# Reading a minibinder's interface with a DUF3168 protein

The starting design is a 74-residue helical minibinder lying across several strands and a loop of its target, a bacterial DUF3168 domain-containing protein. All structures and binding effects here are computed, not measured.

Target sequence: MVGYMTLADVKNALLGVLPGKVYHHFAATGAVAPYIVWAEDGQSGSLYGDGKMVKQVMEGTIDLFTKQEYDPLFSEIQHALNNAGIGFRLNSVQFEEDTQIFHHEWVWNIPMGV

Starting design: SEPERFLALSPEAQQRYRERMTEQVAREVRERFARRGEEPTVEDLRRARKARVRQFLLAVAEEQRRQEARRRRQ

Along the binder's third helix, Val42 rests on the strands, while Arg46, Arg49 and Lys50 pair with acidic target residues. Binder residues Arg18, Met21, Val53, Phe56 and Leu57 gather around Phe26 in the target's loop.

Each mutant is made from, and compared with, the best design so far, called the incumbent. Residues belong to the binder unless marked as the target's.

## The strands and their acidic residues

Q: Is arginine in place of Val42 a gain or a loss for binding?

A: A large predicted loss. Valine sits against target Asp41, Gly42, Ser44 and Glu59, whereas the mutant finds no reliable placement. Despite the nearby acids, there may be too little room for arginine.

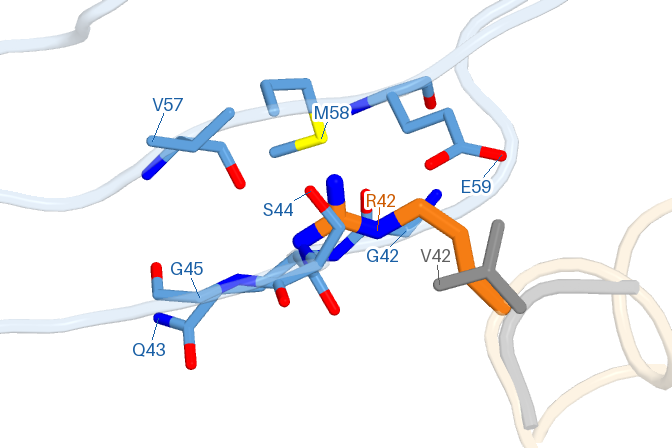
Arginine in place of Val42, overlaid on the incumbent's pose near target Gly42, Ser44 and Glu59, with the old side chain gray, the new orange and target residues blue. The close-ups each come from a single predicted structure, whose polar contacts are dashed; the description keeps to bonds found in a majority of the models.

Q: Does a mutant with isoleucine in place of Arg18, leucine in place of Val42 and arginine in place of Lys50 bind more tightly?

A: No, predicted binding is far weaker. The swaps alter residues facing both the loop and the strands, and without a trustworthy pose none can be singled out.

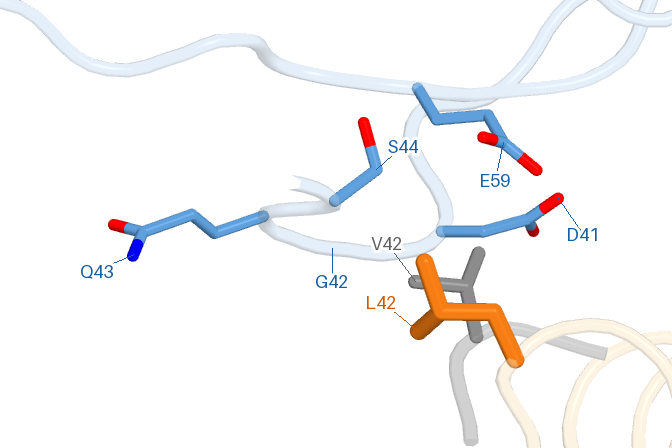
Leucine in place of Val42, near target Asp41, Gly42 and Ser44.

Q: Do serine in place of Gln15 and leucine in place of Arg46 favour binding or disfavour it?

A: They strongly disfavour it in the prediction, leaving the pose uncertain. Gln15 only grazes the target, so the likelier cause is that leucine cannot replace Arg46's salt bridge to target Glu59.

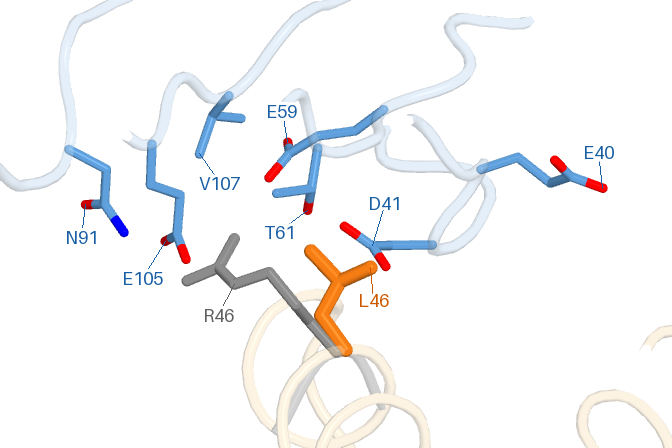
Leucine in place of Arg46, overlaid near target Asp41 and Glu59.

Q: Leucine in place of Val42, with lysine in place of Arg49: gain or loss?

A: A predicted loss, with no dependable pose. Arg49 touches target Ala39 and pairs with target Asp41. Lysine keeps the charge but may lack the reach, or leucine may crowd the strands.

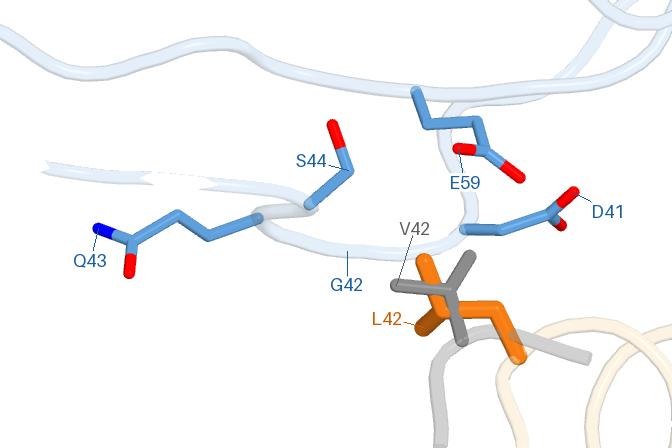
Leucine in place of Val42, beside target Gly42, Ser44 and Glu59.

Q: Is binding tighter with threonine in place of Arg46 and glutamine in place of Arg49?

A: No, it is computed to be far weaker, and the placement is unclear. Neutral side chains cannot form the salt bridges to target Glu59 and Asp41, and polarity alone seems a poor substitute.

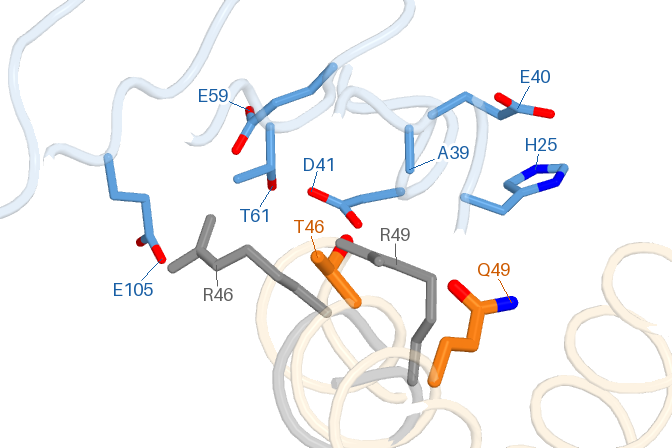
Threonine and glutamine in place of Arg46 and Arg49, overlaid near target Asp41 and Glu59.

## The aromatic loop and neighbouring strands

Q: Does leucine in place of both Thr22 and Phe56 favour binding or disfavour it?

A: Neither, the prediction suggests, so the starting design remains the incumbent. The leucines inherit the contacts with target His25 and Phe26 respectively, while Glu19 slips away from that histidine.

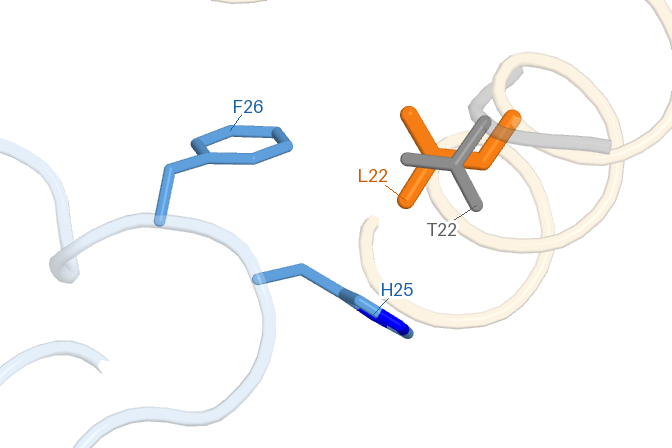
Leucine in place of Thr22, near target His25 and Phe26.

Q: Are phenylalanine in place of Met21 and tryptophan in place of Phe56 a gain or a loss?

A: A predicted gain, and this mutant becomes the incumbent. Both positions still meet target Phe26, perhaps enclosing its ring better with their added aromatic surface. Glu19 leaves target His25, but Arg18 now reaches that histidine and hydrogen-bonds to the backbone of target Phe26. Arg46 also meets target Val107.

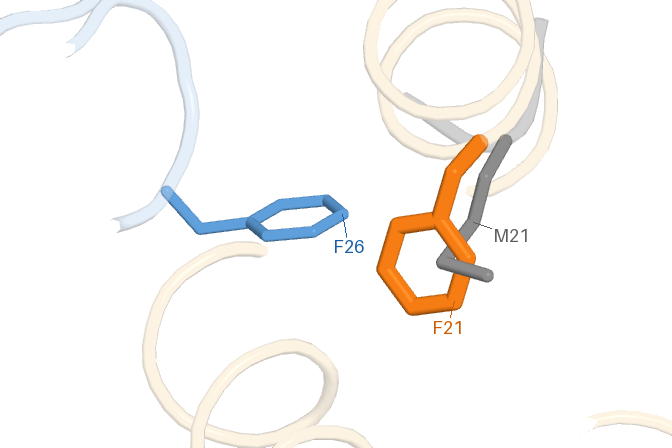
Phenylalanine in place of Met21, beside target Phe26.

Q: Does lysine in place of both Arg18 and Leu45, with glutamine in place of Arg46, tighten binding?

A: No, modelled binding is far weaker, with no settled pose. In the incumbent, Arg46 pairs with target Asp41 and Glu59, and Arg18 holds the loop backbone. Disturbing either could be costly, and a new charge at the peripheral position 45 apparently cannot compensate.

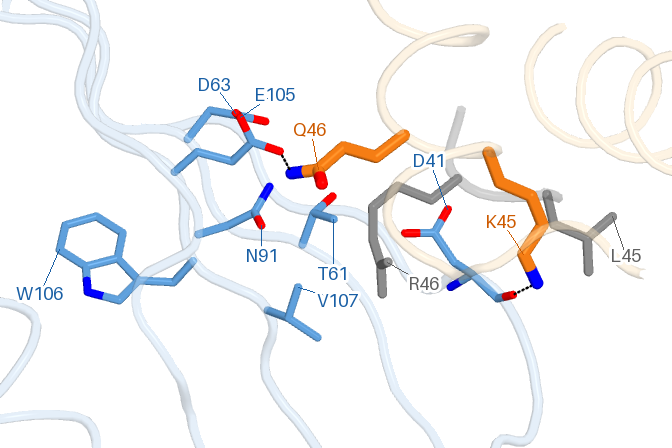
Glutamine in place of Arg46 and lysine in place of Leu45, near target Asp41, Thr61 and Val107.

Q: Is binding favoured by threonine in place of Gln15, methionine in place of Phe21 and phenylalanine in place of Trp56?

A: It is predicted to be disfavoured. The restored residues still touch target Phe26, but Arg18 loses its backbone hydrogen bond, Leu7 leaves target Thr29, and Thr15 makes no lasting contact. The incumbent's rings may help position their neighbours.

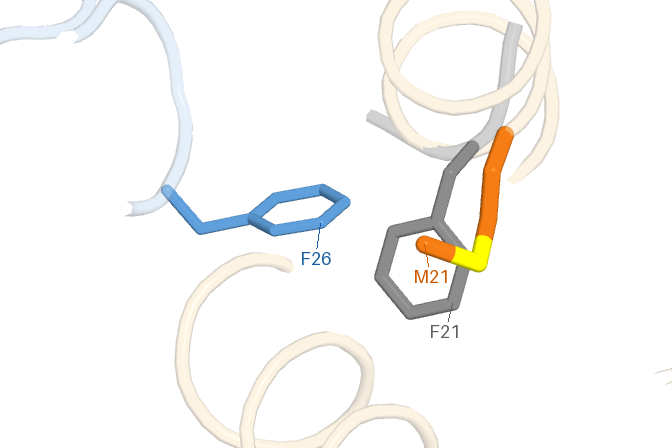
Methionine in place of Phe21, beside target Phe26.

Q: Tyrosine in place of both Leu7 and Phe21, with isoleucine in place of Arg18: gain or loss?

A: A large computed loss. Neither tyrosine stays in touch with the target, although their predecessors met target Thr29 and Phe26. Ile18 still lies against the loop, but its hydrocarbon side chain cannot donate arginine's hydrogen bond.

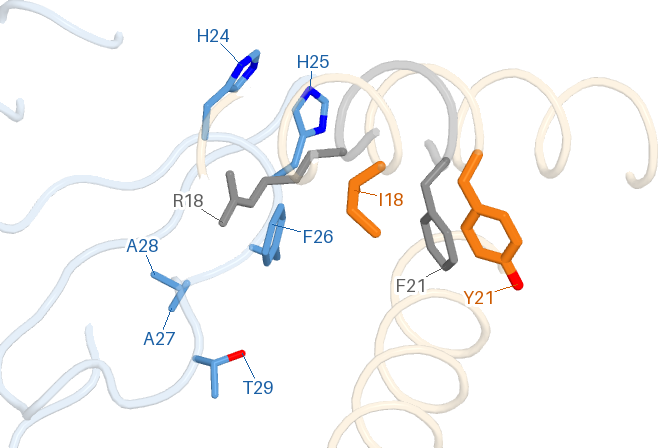
Isoleucine in place of Arg18 and tyrosine in place of Phe21, near target His25 and Phe26.

## The target's Asp63–Glu105 patch and the loop's rim

Q: Do glycine in place of Thr22, arginine in place of Lys50 and phenylalanine in place of Trp56 give tighter binding?

A: Yes, predicted binding is tighter, and all three swaps enter the incumbent. Arg50 keeps the salt bridges to target Asp63 and Glu105, which its broad charged group may span better. Gly22 only brushes target His25, and Phe56 still meets target Phe26, where Phe6 gains contact and Val53 loses it. Arg18 and Glu19 now engage target His24.

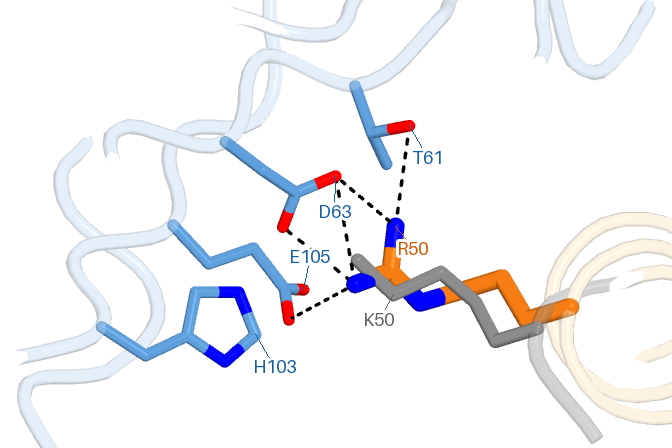
Arginine in place of Lys50, near target Asp63 and Glu105.

Q: Do arginine in place of Leu7 and histidine in place of Arg50 favour binding?

A: They strongly disfavour predicted binding, and no clear pose emerges. Leu7 only skims target Thr29, so suspicion falls on histidine, which is short and mostly uncharged beside the acidic patch.

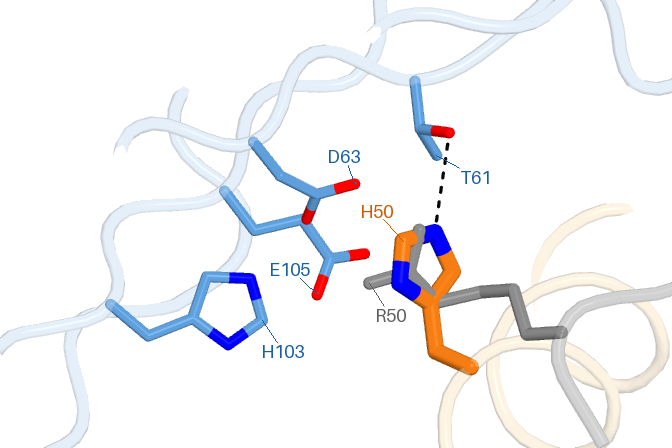
Histidine in place of Arg50, near target Asp63 and Glu105.

Q: Are tyrosine in place of Phe6 and glutamate in place of Gln14 a gain or a loss?

A: A large modelled loss, without a reliable placement. Phe6 lies against target Phe26, where a hydroxyl might be awkward to bury. Gln14 scarcely reaches target Thr29, but added negative charge could also be responsible.

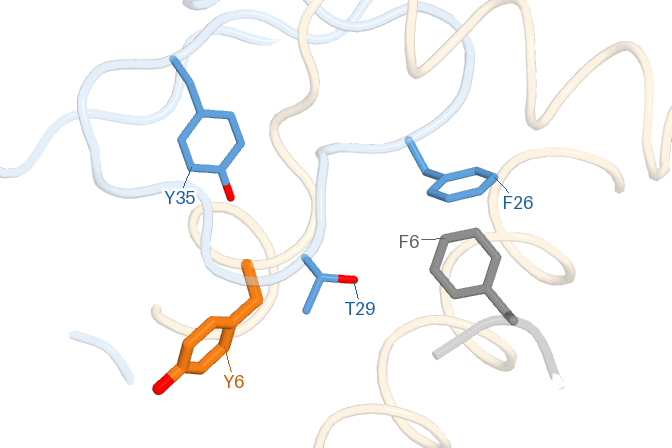
Tyrosine in place of Phe6, overlaid near target Phe26, Thr29 and Tyr35.

Q: Is binding tighter with phenylalanine in place of Tyr17, aspartate in place of Arg18 and glutamine in place of Arg50?

A: No, it is expected to be far weaker, and the pose is unresolved. Removing the arginines that hold the loop and the acidic patch plausibly matters more than trimming Tyr17's hydroxyl, though that residue also touches target Phe26.

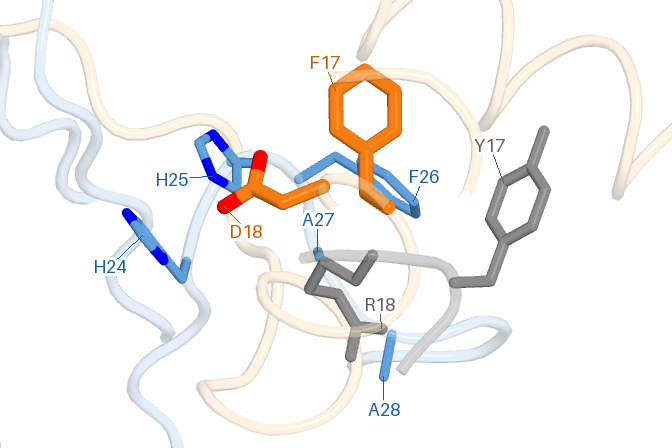
Aspartate in place of Arg18 and phenylalanine in place of Tyr17, overlaid near target His24, His25 and Phe26.

Q: Does asparagine in place of Arg50 favour binding or disfavour it?

A: It strongly disfavours computed binding, leaving no convincing pose. This lone swap suggests that target Asp63 and Glu105 need a long, positive partner.

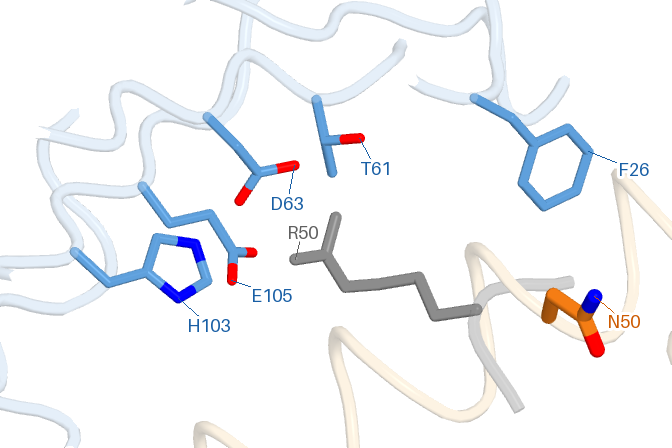
Asparagine in place of Arg50, near target Asp63 and Glu105.

Q: Phenylalanine in place of Leu7, with lysine in place of Arg50: gain or loss?

A: A predicted loss. Lysine preserves the salt bridges and position 7 still grazes target Thr29, so local contacts explain little. Elsewhere, Glu19 loses its hydrogen bond to target His24 and Arg46 leaves target Val107, hinting at a shifted fit.

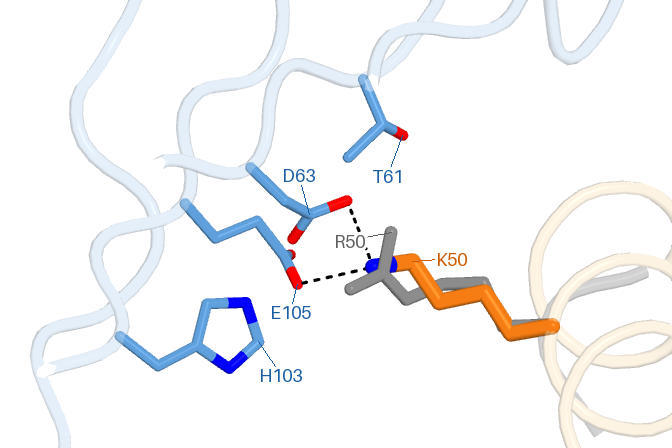
Lysine in place of Arg50, near target Thr61, Asp63 and Glu105.

## Around target Phe26

Q: Does methionine in place of Phe21 tighten binding?

A: No, predicted binding is far weaker. The ring that met target Phe26 is gone, and the mutant cannot be placed with confidence. Earlier designs hold a pose with methionine here, so reliance on the ring seems to depend on the surrounding residues.

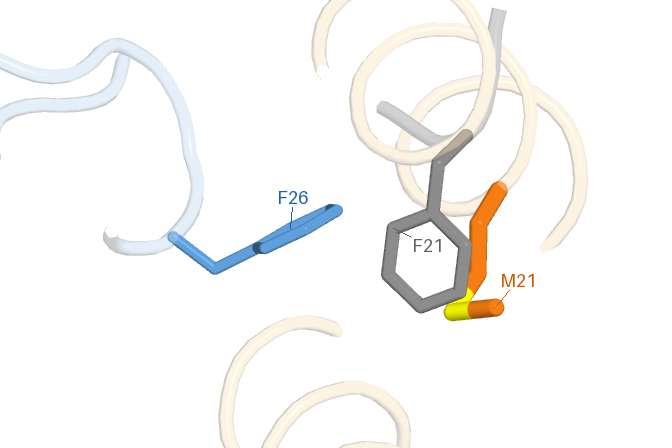
Methionine in place of Phe21, overlaid beside target Phe26.

Q: Does tryptophan in place of Phe56 favour binding or disfavour it?

A: It favours predicted binding and joins the incumbent. Either ring touches target Phe26, so the contacts alone do not explain the gain; the broader indole may cover it more fully.

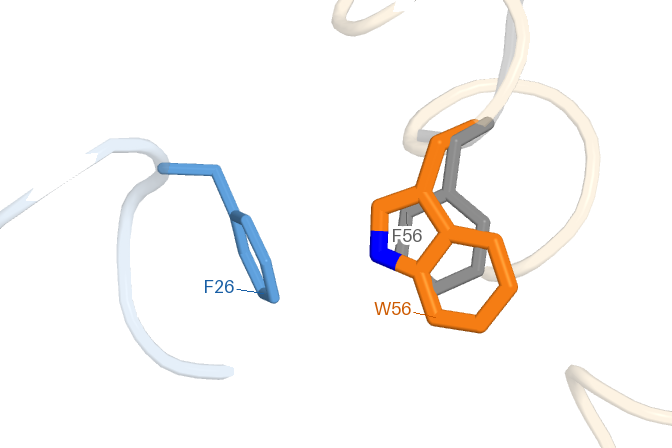
Tryptophan in place of Phe56, beside target Phe26.

## The whole interface

The best design carries Phe21, Gly22, Arg50 and Trp56. It is predicted to bind far better than the start, with a confidently modelled interface.

Final design: SEPERFLALSPEAQQRYRERFGEQVAREVRERFARRGEEPTVEDLRRARRARVRQWLLAVAEEQRRQEARRRRQ

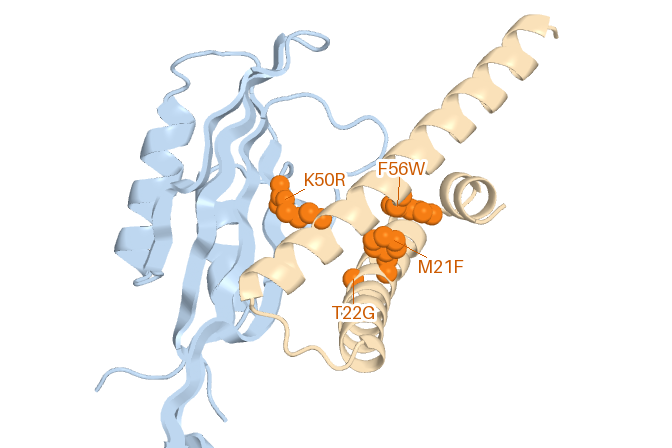
The final complex, with the target pale blue, the binder pale orange and side chains that differ from the start as orange spheres.

The predictions favour an aromatic surround for target Phe26, with phenylalanine at binder position 21 and tryptophan at 56, each supported by a single swap. Phe6 and Leu57 complete that cluster, while Arg18 hydrogen-bonds to the loop backbone. Gly22 is never tested alone.

Across the strands, they favour compact valine at 42 and long positive side chains: Arg46 and Arg49 for target Glu59 and Asp41, and Arg50 for target Asp63 and Glu105. They argue against bulk at 42 and short or neutral replacements for the interface arginines. Tyrosine at 6 or 21 also looks best avoided, though that evidence comes only from combined swaps.